Redesigning a minibinder against archaeal NusA

NusA is a transcription elongation factor, and the target here was an archaeal sequence assigned to it, possibly a single domain. The binding site combined a helical stretch rich in arginine with neighbouring loops that carried prolines and aromatic side chains.

The target sequence: MKLPICNFDAKNTVLCPKCESNVESGIITKADVDASIILARLAKSNQIIDQFSLYSCKEFNGNFVLTLAKNDIMIIRQSRVLYRLLQEQFHGKIWLVEDDKNDKKFIEDLFFPTKILSINSVWAPGGVQKTKAVVSGKWTPRFPIDTNKIIQIVKNARNLDIEIEFEEKRR

The starting design, a helical minibinder of 79 residues: MREIEEKAEELLERVGEFSSAEREERMEELLQLMKANGSAEGAEDAEFLIWNFVIDVDDMSSEQLRALRREMVEVGLSQ

The predicted pose of the binder on its target:
């Protein structure tokens, strides 16, 4: 398992001098430490989790954005059991994103399980470019998406202002 | 289709009575029944509804659970 702290530290719920220094300097955060401990605990009874690579965790008002390897996200999204186990241990909403600098991929990951139709730069009044995500509206308003929360996460994590438009409404 | 309605009602109206493992087993049964109608769009709809349950069940009101049940039944009936 690859973690932002030592595997020994995560398994034993302690911080060695190196990991303590990384927290003090801001290289890693409390959320990184807590997420590492959760994964190490789950790996004891879930062998597949011991193969995961956690790069970081960011916490936003009870929301936990987990940066994982692409294959690990695919495994979680193919196992509802794993998804529920993770969300129960974090005591809040989890968001699974790749370690990828592509802002479009980041936005797509946040909308799971909802399909993104397109993400493009568009011109706004005054000649300013904005990022616009066109999202399937098939299930709204019956199962609304918390678009304000997604906008907050994207702004906080990527300093990016996005606009969300729904297309294709249920007939 | 009657089977989907019965299993969805049992799971969603009694959700608090089941362990996480029991919820997952019943969810998988429902998903397979909903996908048995064979359409690709129906399979996508079934996956979305199941994932909506997986992600939000702890925050769903009784009204939201009933709405989810109705949509699962509709997906299972659409062919």
């Amino acid at each position: 398992m690859k973690l932002p702290i030592c595997n020994f530290d995560a398994k034993n719920t302690v911080l060695c001098p190196k990991c303590e220094s990384n927290v003090e300097s801001g290289i890693i955060t409390k959320a990184d430490v807590d997420a590492s401990i959760i994964l190490a605990r789950l790996a004891k009874s879930n062998q597949i989790i011991d193969q995961f690579s956690l790069y970081s965790c960011k916490e936003f008002n009870g929301n936990f954005v987990l940066t994982l390897a692409k294959n690990d996200i695919m495994i979680i999204r193919q196992s509802r059991v794993l998804y529920r186990l993770l969300q129960e241990q974090f005591h809040g909403k989890i968001w699974l994103v790749e370690d990828d600098k592509n802002d479009k991929k980041f936005i797509e990951d946040l909308f799971f399980p909802t399909k993104i139709l397109s993400i493009n730069s568009v011109w706004a009044p005054g000649g300013v470019q904005k990022t616009k995500a066109v999202v399937s509206g098939k299930w709204t308003p019956r199962f609304p998406i918390d678009t304000n929360k997604i906008i907050q996460i994207v702004k906080n994590a990527r300093n990016l202002d996005i606009e969300i438009e729904f297309e294709e409404k249920r007939r | 289709m009657r089977e989907i309605e019965e299993k969805a009602e049992e799971l969603l109206e009694r959700v608090g009575e089941f362990s996480s493992a029991e919820r997952e087993e019943r969810m998988e049964e429902l998903l397979q029944l909903m996908k048995a109608n064979g359409s690709a769009e129906g399979a996508e709809d079934a996956e979305f509804l199941i994932w909506n349950f997986v992600i939000d069940v702890d925050d769903m009101s009784s009204e939201q659970l009933r709405a989810l049940r109705r949509e699962m039944v509709e997906v299972g009936l659409s062919q």

All the structures and outcomes described here are predictions from a model, and none has been tested in the lab.

At the start, the binder's second helix lay against the target's R80, V81 and E88. Its third helix reached across the target's Y83, F112 and P113, and its fourth met the loop around the target's R142. A script chose the mutations, and each candidate was built from and compared with the best design so far, called the reference. Mutations were carried forward only when a candidate became the new reference.

The first candidate was F48K+E71A. In the third helix, the binder's F48 had rested on the target's P113 and W139, while E71 in the fourth lay against W139 and F143 and formed a salt bridge with R142. This variant was predicted to be a far weaker binder, and it had no reliable docked position. An aromatic contact and a charge pair had been removed together, so neither mutation could be blamed alone.

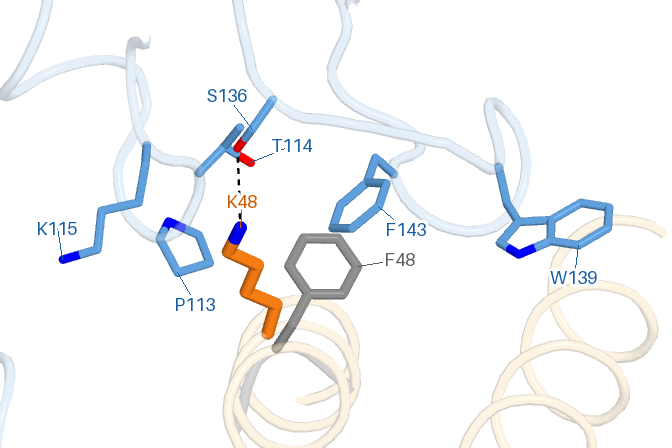
F48K is shown with the old side chain in gray, the new one in orange and target residues, including P113, W139 and F143, in blue. Each close-up shows one of several predicted models, with close polar atoms joined by dashes; a bond that most other predictions lack is treated as absent in the text.

In L49F+A67T, the binder's third-helix L49 had nestled against the target's W139 and F143, and its fourth-helix A67 had only grazed F143. As a result of the pair, predicted affinity decreased sharply. The model could not place the binder with confidence. Both replacements were bulkier, so crowding near F143 was one possible cause.

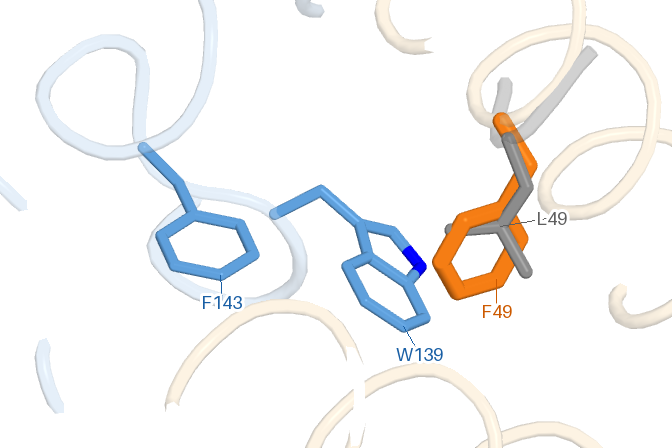
L49F is shown beside the target's W139 and F143.

D58S+E74K replaced two of the binder's acids: D58 in the third helix, which paired with the target's R84, and E74 in the fourth, which had no lasting target contact. Computed binding dropped steeply, and no dependable complex emerged. Losing a salt bridge and making the binder more positive may both have hurt against this basic site.

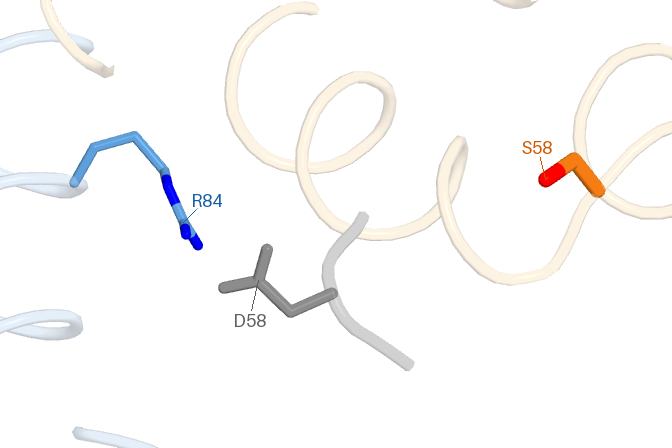
D58S, laid onto the earlier design's pose, is shown with the target's R84.

F48R returned to the binder's phenylalanine on the target's P113 and W139. The mutation rendered the binder stickier in the prediction, and this candidate became the reference. R48 formed a hydrogen bond to the backbone of P113, which suits an arginine's long reach and hydrogen-donating tip. Nearby, the binder's W51, N52 and I55 gained contacts with the target's S79, P113 and F112, respectively, although losses included the salt bridge from binder E47 to target R80. The ring was evidently dispensable, suggesting that F48K+E71A had suffered from lysine in particular, the loss of E71, or both.

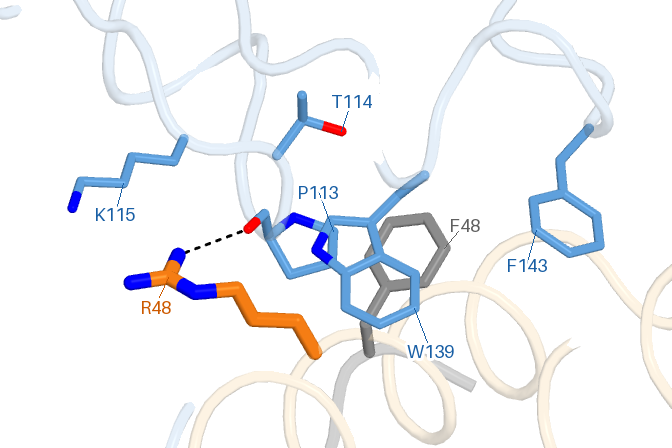
F48R is shown among the target's P113, T114, K115, W139 and F143.

W51F altered the middle of the binder's third helix, where tryptophan touched the target's R77, S79, R80, Y83, F112 and P113. After the mutation, the binder was expected to bind much more loosely. Its placement became uncertain, probably because the smaller ring could not span the space between the target's helix and loop.

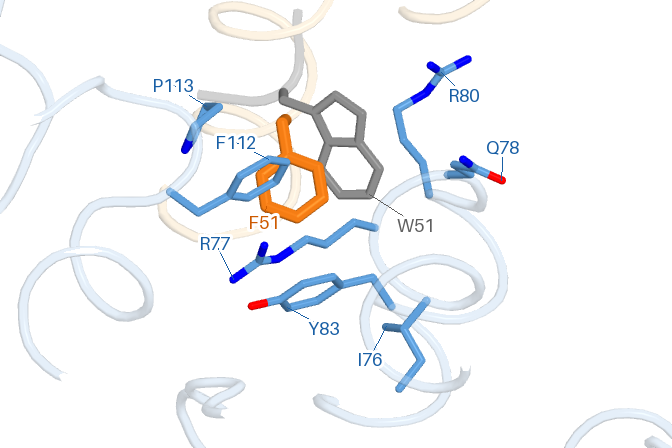
W51F is shown with target residues including R77, R80, Y83, F112 and P113.

S20I+M27E changed the binder's second helix, where S20 had hydrogen-bonded to the target's E88 and M27 had made no consistent contact. The pair left the modelled hold tighter and joined F48R in the reference. I20 settled against the target's V81, R84 and L85, while E27 formed salt bridges with R80 and R84. A greasy side chain had met a greasy patch, and an acid had met arginines, but either could have supplied the gain. Meanwhile the binder's R48 lost its backbone hydrogen bond and sat near the target's similarly charged K169.

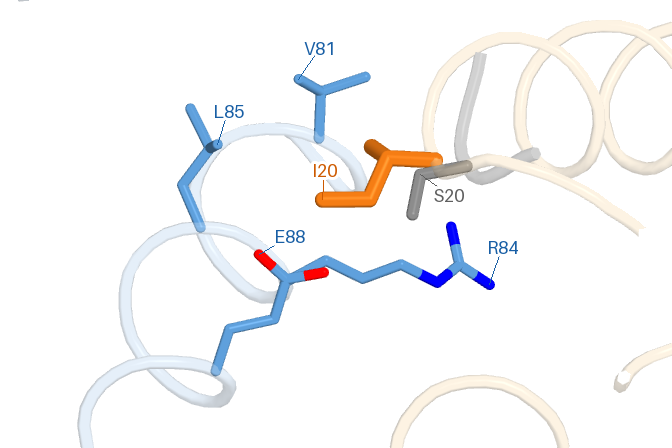
S20I is shown against the target's V81, R84, L85 and E88.

I55L reshaped a third-helix residue that touched the target's Y83 and F112 and made a backbone hydrogen bond with K93. Built from the new reference, the variant was computed to be the weaker binder. Leucine kept those contacts and added the target's P113, so the contacts did not explain the loss.

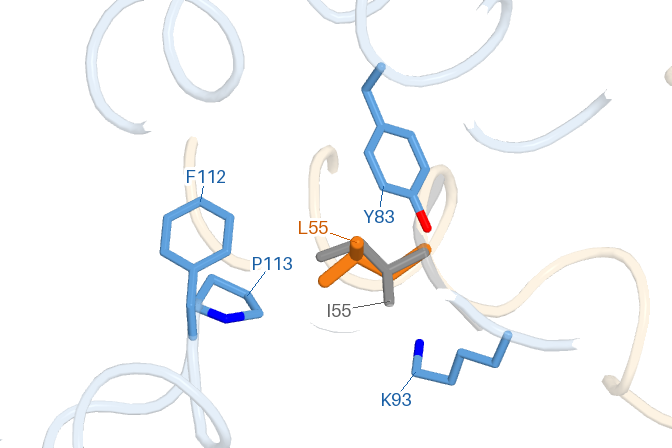
I55L is shown with the target's Y83, K93, F112 and P113.

M60V fell in a binder loop, where methionine leaned on the target's P144. With this mutation, predicted affinity decreased. Valine still reached P144, but salt bridges from the binder's E27 and D59 to the target's R84 and K149, respectively, disappeared. The shorter, branched side chain may have nudged the loop and disturbed those pairings.

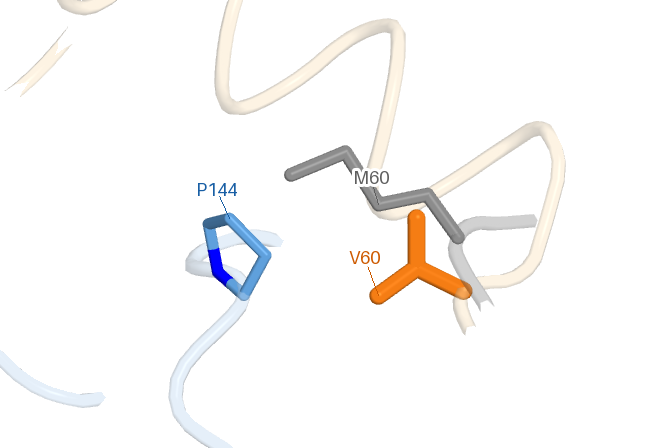
M60V is shown next to the target's P144.

I50E put an acid in the third helix where isoleucine had lain against the target's R80. Modelled binding fell a long way, with no trustworthy docked arrangement. An arginine nearby was not enough to make glutamate welcome, perhaps because the isoleucine also helped hold the binder's own helices together.

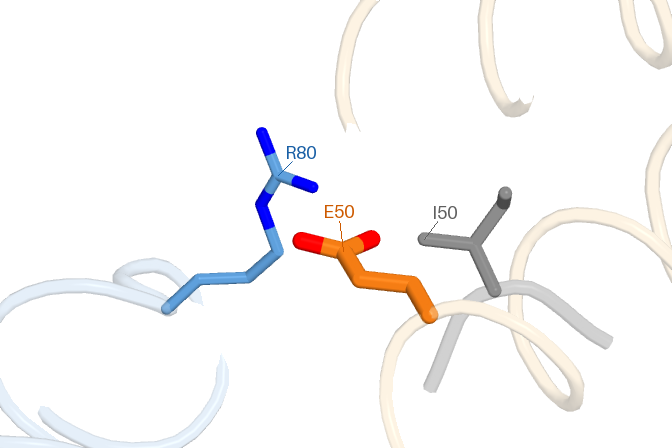
I50E is shown with the target's R80.

W51N placed a small polar residue where the binder's tryptophan bridged the target's R80 helix and P113 loop. It made the binder far less sticky in the model, which could no longer settle on a complex. Together with W51F, this suggested that neither a smaller ring nor a hydrogen-bonding group could stand in for tryptophan's broad surface.

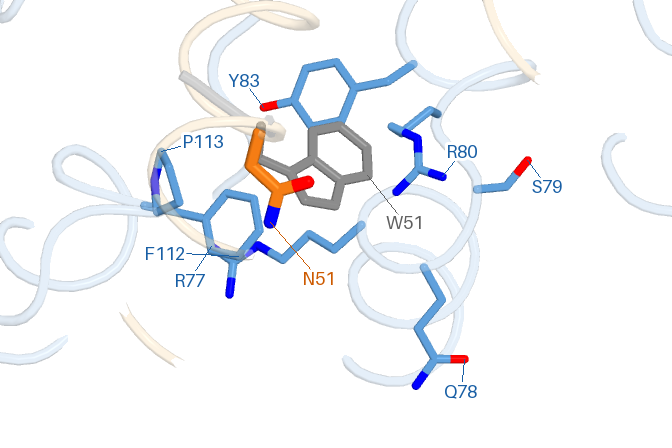
W51N is shown amid target residues including R77, S79, R80, Y83 and P113.

I20P+D56N replaced the binder's second-helix I20, which covered the target's V81, R84 and L85, and its third-helix D56, which paired with K93. Afterwards the binder was predicted to bind more loosely. P20 had no stable contact, and N56 offered K93 a hydrogen bond in place of the salt bridge. Lost packing and lost charge attraction could each have contributed.

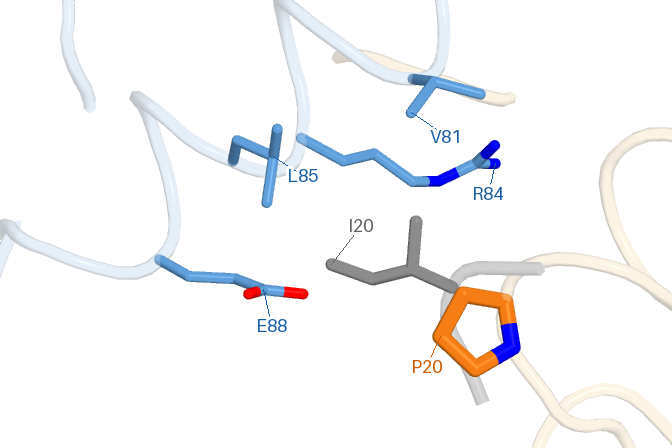
I20P is shown near the target's V81, R84, L85 and E88.

R23P removed a second-helix arginine that pressed against the target's R84 despite their like charges. It left the computed hold much looser, and the binder had no convincing position. Proline lacks the backbone hydrogen that a helix relies on, so damage to the helix probably outweighed any relief from repulsion.

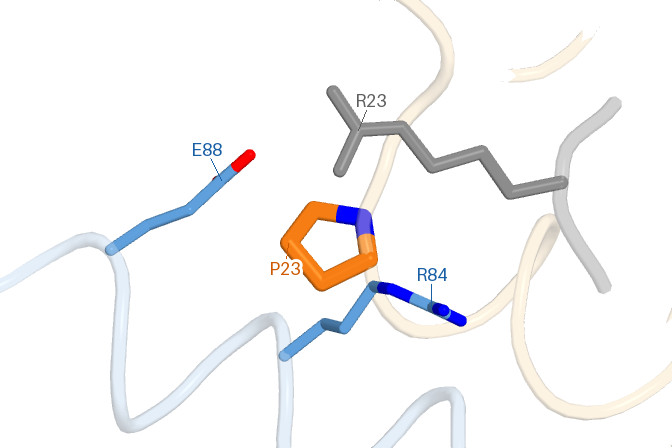
R23P, laid onto the earlier design's pose, is shown with the target's R84 and E88.

In I55S+Q64W, the binder's I55 had sat on the target's Y83 and F112, and its fourth-helix Q64 on R142. The variant was predicted to be much weaker than the reference and could not be docked reliably. Serine may have left the aromatic patch uncovered, or tryptophan may have crowded the target's loop; the pair could not separate these explanations.

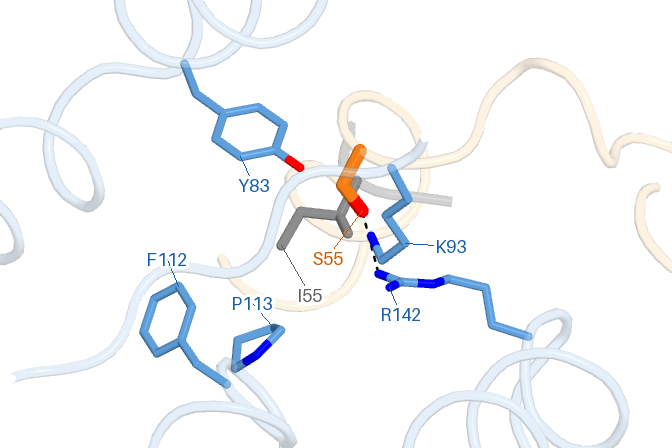
I55S is shown with the target's Y83, K93, F112, P113 and R142.

E24D shortened a second-helix acid that formed a salt bridge with the target's R80 and touched V81. As a result, predicted affinity increased, and E24D was carried into the reference. D24 kept both interactions and added a backbone hydrogen bond with R80, suggesting that the shorter side chain allowed a snugger fit. Elsewhere, the binder's L68 met the target's R142, while its I50 and M60 lost touch with R80 and P144.

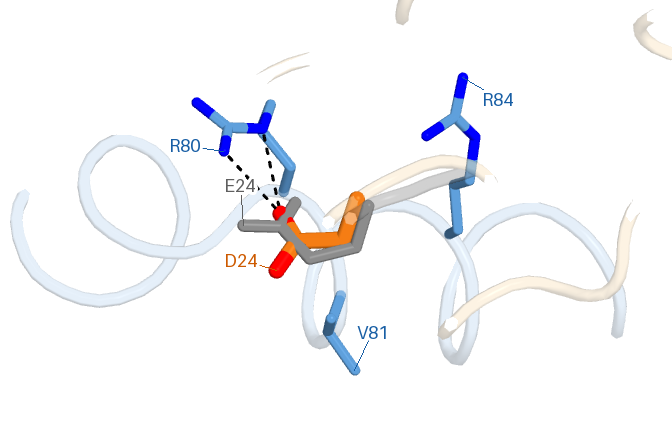
E24D is shown beside the target's R80, V81 and R84.

S62P changed a fourth-helix serine with no regular contact with the target. Computed binding stayed about level, and the reference was kept. Proline made no lasting contact either. It was probably tolerated because it sat near the start of its helix, where the missing backbone hydrogen matters less.

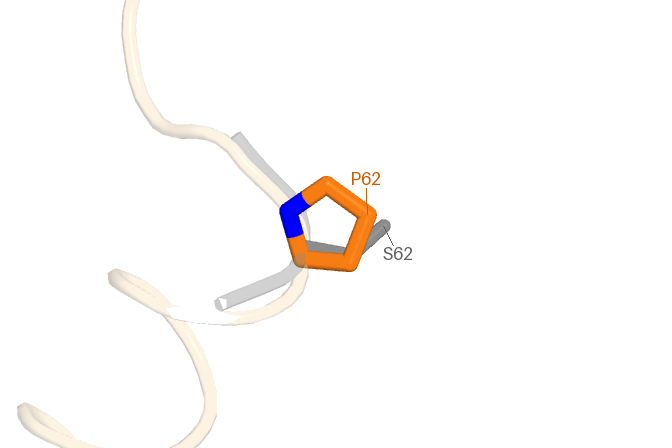
S62P is shown with no target residue close enough to be drawn.

R23E reversed the charge of the binder's arginine beside the target's R84. This rendered the binder less sticky in the prediction. E23 did form a salt bridge with R84, but the binder shifted, gaining some contacts while its N52 and L68 lost the target's P113 and R142. The local attraction seemed to come at the expense of the overall fit.

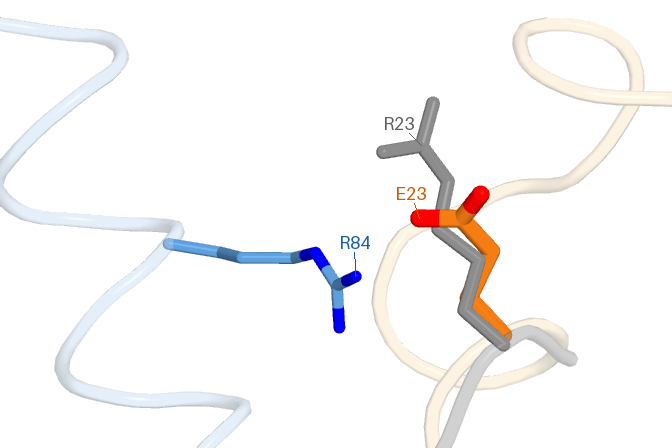
R23E is shown with the target's R84.

I55W put a large ring where the binder's isoleucine met the target's Y83 and F112. After this mutation, the binder was expected to bind far more loosely. W55 still touched both, and some new contacts appeared, but the binder's D24 lost its backbone hydrogen bond with the target's R80, and its E27 and V54 lost their interactions with R84. The extra bulk may have displaced the binder along the arginine-rich helix.

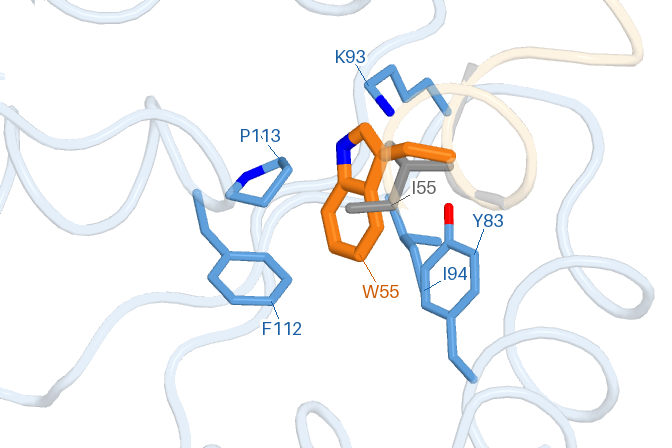
I55W is shown among the target's Y83, K93, I94, F112 and P113.

The best design overall carried S20I+E24D+M27E+F48R. It was predicted to bind far better than the starting design, and its interface was modelled with confidence.

The final sequence: MREIEEKAEELLERVGEFSIAERDEREEELLQLMKANGSAEGAEDAERLIWNFVIDVDDMSSEQLRALRREMVEVGLSQ

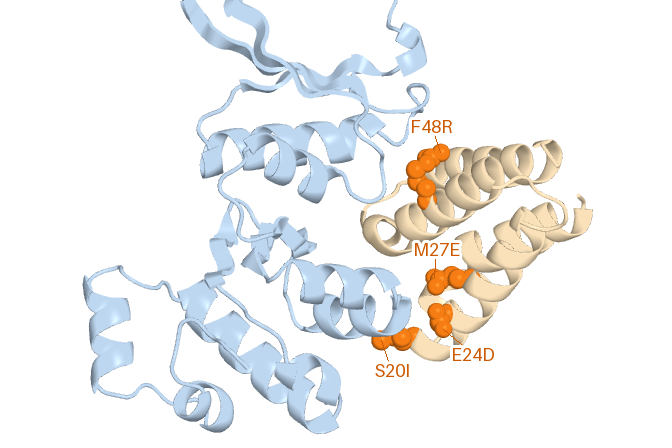
The whole final complex is shown with the target in pale blue, the binder in pale orange and the side chains that differ from the start as orange spheres.

For this target, the predictions favored a hydrophobic centre on the binder's third helix: tryptophan at 51 between the target's helix and loop, V54 beside it, and isoleucine at 55 on the target's Y83 and F112. Arginine was preferred to phenylalanine at 48, next to the target's P113. On the second helix, they favored acids at 24, 27 and 28 facing the target's R80 and R84, with the shorter aspartate at 24, and isoleucine at 20 on the target's V81 and L85, although I20 and E27 were only introduced together. Around the edge, the binder's D56, D59 and E71 paired with the target's K93, K149 and R142.

The predictions argued against shrinking the binder's W51, swapping I55 for even a close relative, putting an acid at 50 or valine at 60, and placing proline within the second helix. They also cautioned against answering every target arginine with another acid: at binder position 23, a new salt bridge came with a shifted interface and weaker predicted binding.